# Side-chain replacements in an antibody against a DUF2007 protein

The target was a DUF2007 domain-containing protein from Saprospiraceae.

Target sequence: MEGWKKIMTIKDNYLAELKRVFLSKNGIDAMLMSKSQESIKFSLNGIDLYVREGQFEIASILLFENEED

Starting antibody Fv: VH: EVQLLESGGGLVQPGGSLRLSCAASGFTLTTALMSWVRQAPGKGLEWVSSISFGEGTTYYADSVKGRFTISRDNSKNTLYLQMNSLRAEDTAVYYCARLQPTSPRSTIVEIVWGQGTTVTVSS VL: QAVLTQPASLSASPGASASLTCTLRSGFSLRYYDFYWYQQKPGSPPQYLLRYGSDSNKQQGSGVPSRFSGSKDASANAGILLISGLQSEDEADYYCMIFHNSRLVFGGGTKLTVL

All structures and binding outcomes here were computed, and none was checked by experiment.

## H:F53L and L:Y32G

The variant carrying H:F53L and L:Y32G was predicted to bind more tightly than the starting design. (H: and L: mark the antibody's heavy and light chains, each numbered sequentially; target residues have no prefix.)

The start had no reliable binding pose. Now H:Leu53 in CDR-H2 lay against the helical residues Ser60, Ile61 and Phe64, a largely nonpolar patch suited to leucine, while L:Gly32 in CDR-L1 made a backbone-to-backbone hydrogen bond with Gly54. Both replacements entered the baseline, the best design so far, with their contributions unseparated.

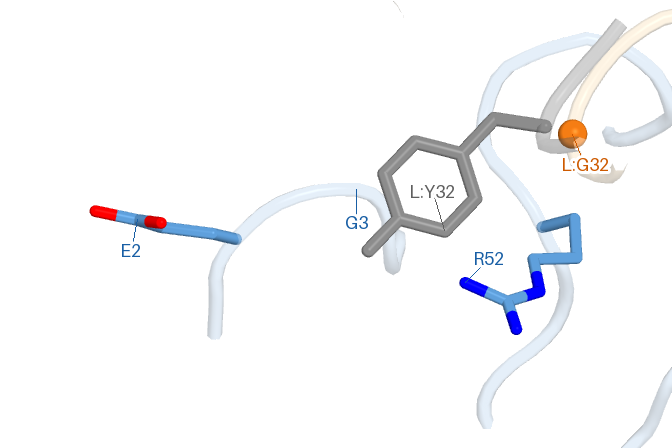
L:Y32G near Glu2, Gly3 and Arg52, with the old side chain in gray, the new in orange and target residues in blue. These views use one predicted model apiece and draw its polar contacts as dashes; some don't hold up in repeat predictions, and the text doesn't count them.

## H:L53F and L:H100Y

One would expect the H:L53F and L:H100Y variant to bind more weakly than the baseline. H:Phe53 met the same residues as leucine had, and L:Tyr100 in CDR-L3 only grazed Glu53, like the histidine before it. Nearby, L:Tyr33 gained a hydrogen bond to Glu53 and the L:Ser102 backbone to Glu57, while the L:Asn101 backbone lost its bond to Glu53. These shifts did not clearly explain the decline, and neither replacement was kept.

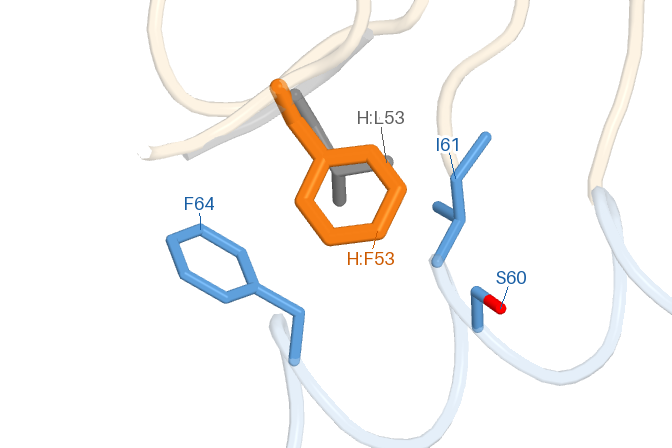
H:L53F beside Ser60, Ile61 and Phe64.

## L:G32W and L:N57K

In silico, L:G32W with L:N57K lowered affinity sharply. In the baseline, L:Gly32 bonded to Gly54, and L:Asn57 in CDR-L2 rested on Gly27 and hydrogen-bonded to its backbone. The variant could not be placed reliably and was dropped. Tryptophan may have been too bulky, or lysine a poor substitute for a neutral amide.

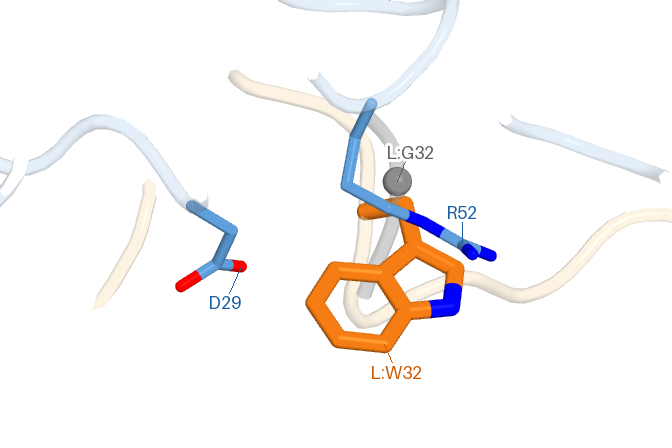
L:G32W with Asp29 and Arg52.

## L:G32H and L:F99H

L:G32H with L:F99H seemed to leave predicted affinity about the same. L:His32 kept the backbone bond to Gly54, packed against Gly3 and Trp4, and hydrogen-bonded to Arg52 and the Gly3 backbone. In CDR-L3, L:His99 leaned on Glu57 as phenylalanine had. There was evidently room for a ring at L:32, but the added contacts brought the pair no net benefit, and the baseline stood.

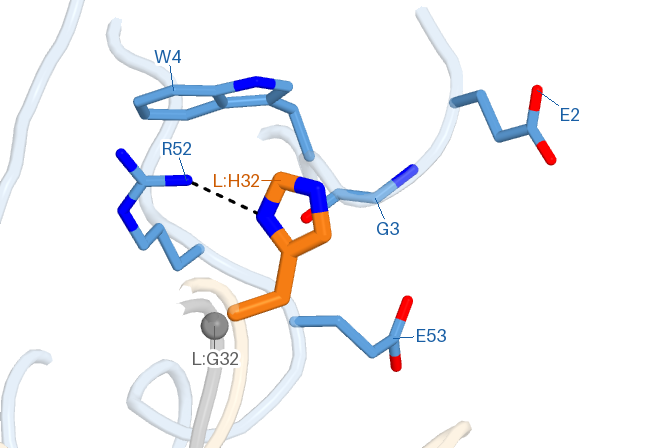
L:G32H among Glu2, Gly3, Trp4, Arg52 and Glu53.

## L:D34N and L:S102N

The prediction flagged L:D34N with L:S102N as probably far looser than the baseline. L:Asp34 in CDR-L1 had hydrogen-bonded to Gln55, and L:Ser102 in CDR-L3 to Lys5; afterwards, no convincing pose remained. Asparagine removed a charge at one site and added length at the other, either of which could have upset a hydrogen bond. Both were discarded.

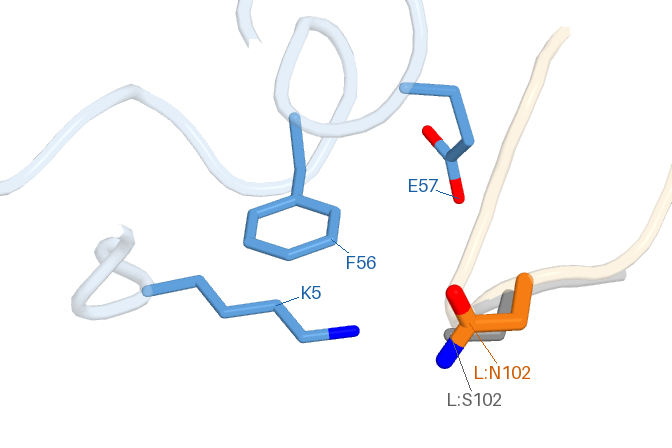
L:S102N near Lys5, Phe56 and Glu57.

## H:L99M and L:N57Q

The modelled complex with the H:L99M and L:N57Q variant held together more tightly than the baseline's. In CDR-H3, H:Leu99 had touched Ile61, whereas the longer, flexible methionine also reached Ile58. L:Gln57 packed against both Asn26 and Gly27, and its hydrogen bond moved from the backbone of Gly27 to that of Asn26. Extra reach at either site may have helped, and both were carried forward.

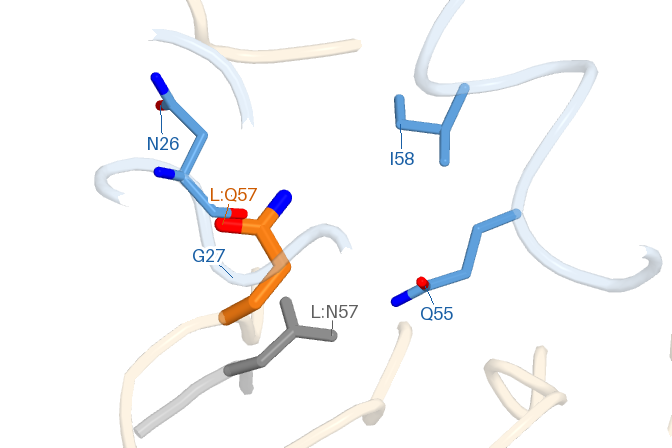
L:N57Q with Asn26, Gly27, Gln55 and Ile58.

## H:S106G and L:R51N

One would expect the H:S106G and L:R51N variant to bind far more weakly than the baseline. H:Ser106 in CDR-H3 had only brushed Leu62, while the framework residue L:Arg51 had lain against Ile58. The variant had no dependable pose and was set aside. Asparagine may have been too short to cover Ile58, or glycine may have made the loop too mobile.

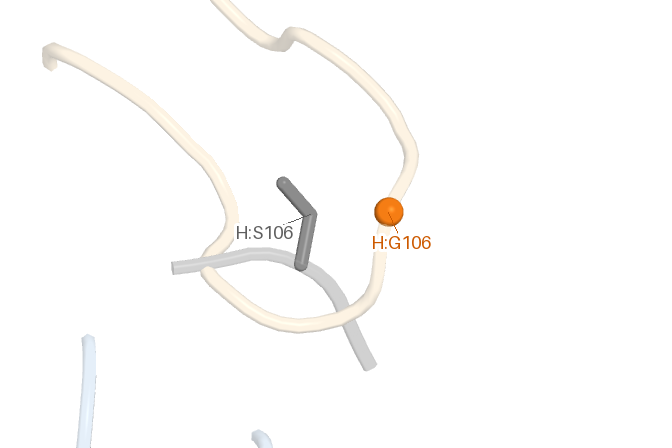
H:S106G, with the variant laid onto the earlier design's pose and no target residue close enough to draw.

## H:M99Q

In silico, H:M99Q alone greatly lowered affinity. H:Met99 had nestled against Ile58 and Ile61, but with glutamine the antibody no longer docked convincingly. The two side chains are similar in length, so the likely cost was burying a polar amide against isoleucine side chains that cannot hydrogen-bond to it. The baseline kept methionine.

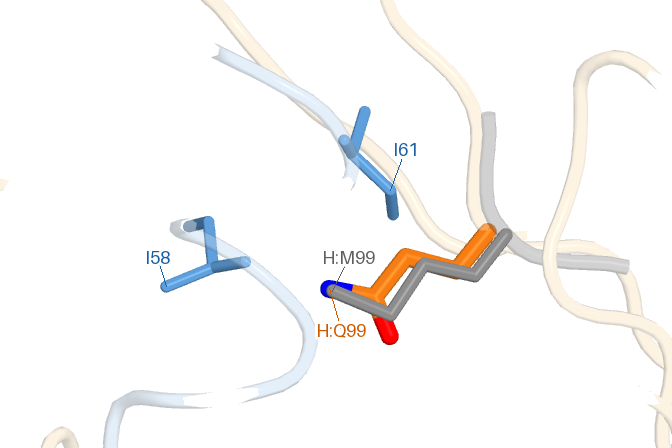
H:M99Q beside Ile58 and Ile61.

## H:L53V and H:P101H

H:L53V with H:P101H seemed to diminish predicted affinity. H:Val53 touched Ser60 as well as Ile61 and Phe64, leucine's partners in this baseline. In CDR-H3, H:His101 kept proline's contact with Ile61 but traded Glu65 for Leu62, and H:Thr107 came away from Phe22. Losing the rigid proline may have reshaped the loop, though the shorter valine could also have been responsible. Neither was retained.

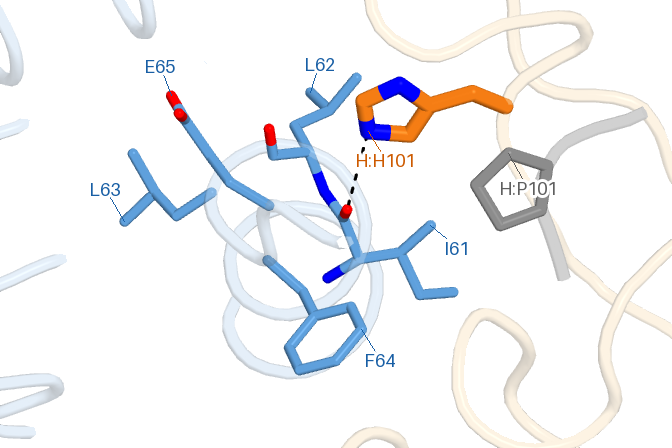
H:P101H alongside Ile61, Leu62, Leu63, Phe64 and Glu65.

## H:P104V and L:F99N

H:P104V with L:F99N was flagged in the prediction as probably much looser than the baseline. H:Pro104 in CDR-H3 had made only glancing contact with Glu65, and L:Phe99 had rested on Glu57. No trustworthy pose emerged, and the pair was dropped. Since histidine had been tolerated at L:99 in another pairing, a ring may matter there, but so might the proline's hold on loop shape.

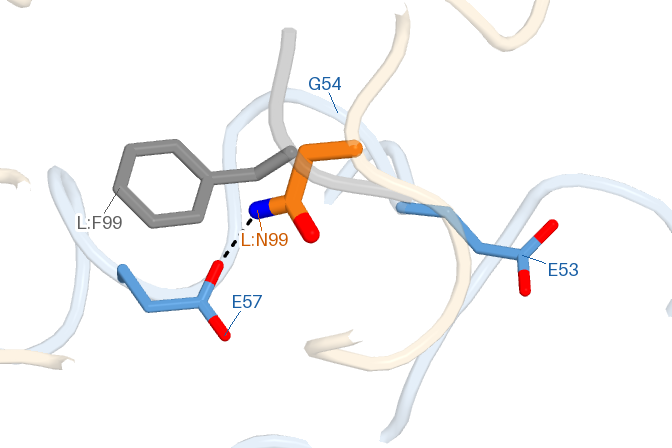
L:F99N near Glu53, Gly54 and Glu57.

## H:M99L and H:Q100G

The complex with the H:M99L and H:Q100G variant was computed to be far tighter than the baseline's. H:Leu99 packed against Glu57 and Ile61, where methionine had met Ile58 and Ile61. H:Gln100 had lacked a consistent target contact, and H:Gly100 only skimmed Ile61. Further along CDR-H3, however, the H:Arg105 backbone gained a hydrogen bond to Glu65, and H:Val109 settled onto Ile61.

Glycine may have let the loop fit the helix better, although its effect was not isolated from leucine's. The pair became the new baseline.

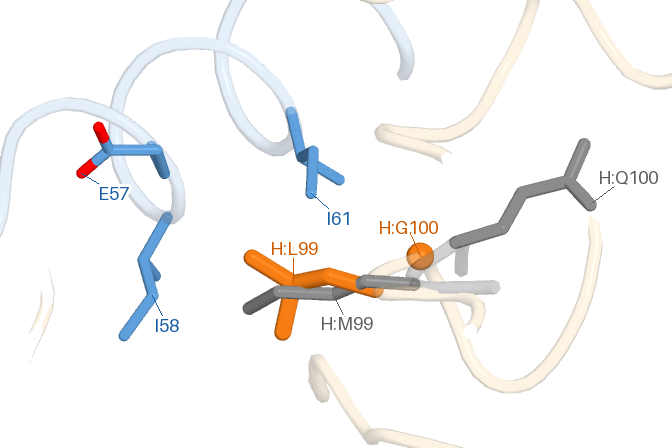
H:M99L and H:Q100G with Glu57, Ile58 and Ile61.

## H:I111F

One would expect the H:I111F variant to bind more tightly than the baseline. Neither side chain at this CDR-H3 position made lasting contact with the target, yet H:Leu99 gained packing against Ile58, and L:Asp34 against Gln55. The effect was presumably indirect, perhaps through the larger ring supporting neighboring loops. The replacement was kept.

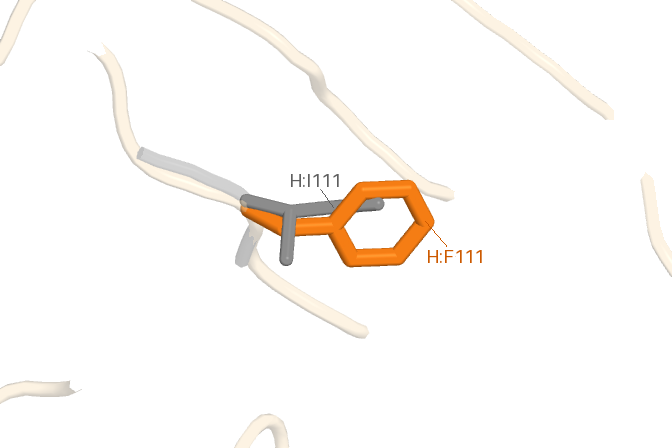
H:I111F, with no target residue near enough to show.

## H:T31R

In silico, H:T31R made little difference to affinity. In CDR-H1, arginine preserved threonine's packing against Phe64 and added a salt bridge to Glu65. The cost of desolvating the charges and ordering a long side chain may have cancelled that attraction. Threonine stayed.

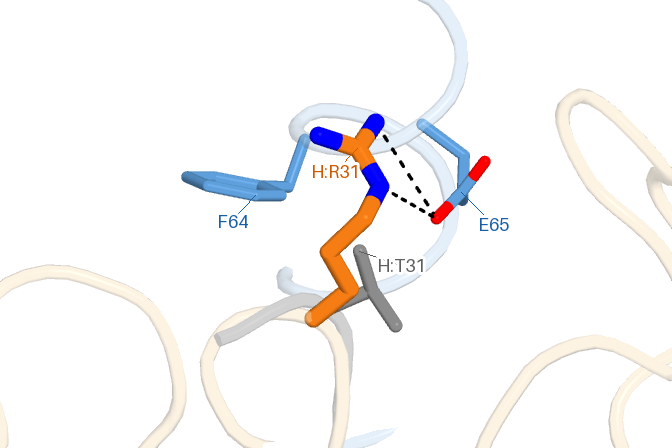
H:T31R beside Phe64 and Glu65.

## L:R31A and L:N101D

L:R31A with L:N101D seemed to leave computed affinity intact. Alanine in CDR-L1 gave up a salt bridge to Asp29 but also removed a positive charge close to Arg52, possibly an even trade. L:Asp101 in CDR-L3 kept the backbone hydrogen bond to Glu53, and L:Gln57 picked up contact with Ile28. The baseline was unchanged.

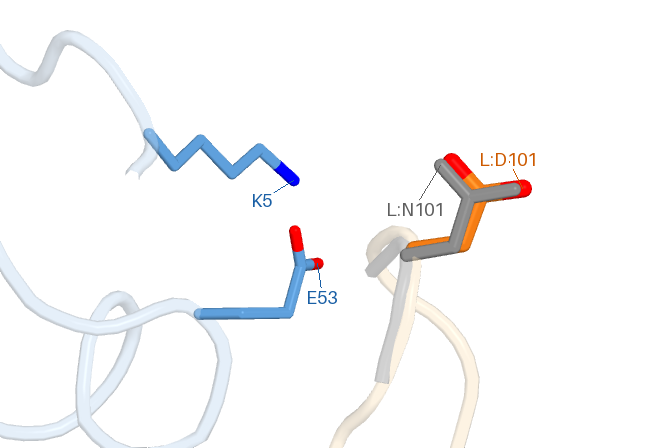
L:N101D near Lys5 and Glu53.

## H:V109Y and L:G32E

The prediction marked H:V109Y with L:G32E as probably looser than the baseline. H:Val109 had touched Ile58, Ile61 and Leu62; tyrosine met only Ile58. L:Glu32 retained the Gly54 backbone bond and added packing against Gly3.

Elsewhere, H:Thr107 gained Leu62, and L:Gln57 switched its hydrogen bond from the Asn26 backbone to Asp29. L:Arg31 lost its salt bridge to Asp29, and L:Arg51 its contact with Ile58. Tyrosine may have fitted the nonpolar patch poorly, though glutamate could also have contributed. Neither was adopted.

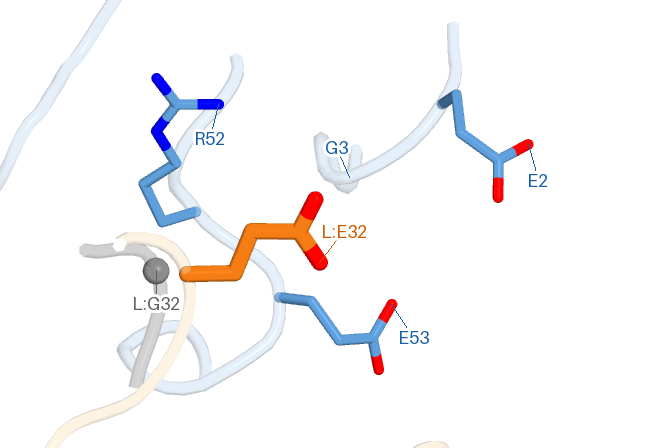
L:G32E among Glu2, Gly3, Arg52 and Glu53.

## The best design: H:F53L, H:Q100G, H:I111F, L:Y32G and L:N57Q

The baseline established by H:I111F ranked highest overall, with a confidently modelled interface and far better predicted binding than the start.

Its sequence: VH: EVQLLESGGGLVQPGGSLRLSCAASGFTLTTALMSWVRQAPGKGLEWVSSISLGEGTTYYADSVKGRFTISRDNSKNTLYLQMNSLRAEDTAVYYCARLGPTSPRSTIVEFVWGQGTTVTVSS VL: QAVLTQPASLSASPGASASLTCTLRSGFSLRGYDFYWYQQKPGSPPQYLLRYGSDSQKQQGSGVPSRFSGSKDASANAGILLISGLQSEDEADYYCMIFHNSRLVFGGGTKLTVL

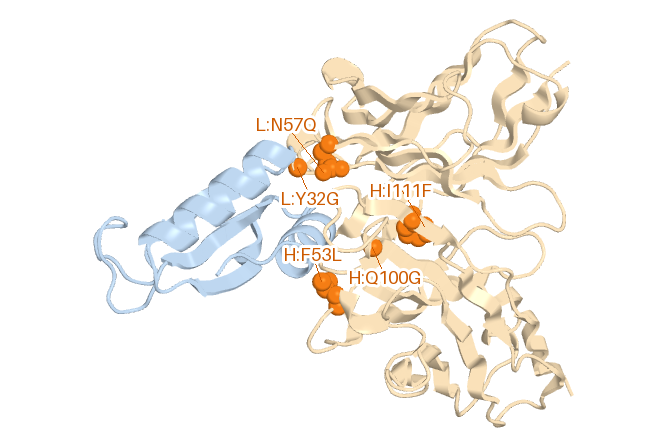
The whole final complex, with the target in pale blue, the antibody in pale orange and side chains that differ from the start as orange spheres.

## What this target wanted from a binder

The predictions favored nonpolar side chains of moderate size over the helical patch of Ile58, Ile61, Leu62 and Phe64, supplied by H:Leu53, H:Leu99, H:Pro101 and H:Val109. They also favored phenylalanine at H:111 and, together with H:Leu99, glycine at H:100, apparently in supporting roles.

The light chain covered a more polar surface. The preferred design offered hydrogen bonds from the L:Gly32 backbone to Gly54, L:Asp34 to Gln55, L:Gln57 to the Asn26 backbone and L:Ser102 to Lys5. It also placed a ring at L:99 against Glu57 and the long L:Arg51 against Ile58.

The clearest thing to avoid was a polar amide at H:99. Large aromatics at H:53, H:109 and L:32, loss of the CDR-H3 prolines, and asparagine at L:34, L:51, L:99 or L:102 were also disfavored, though only tested in pairs. Extra polar contacts from H:31 or L:32 brought no predicted gain.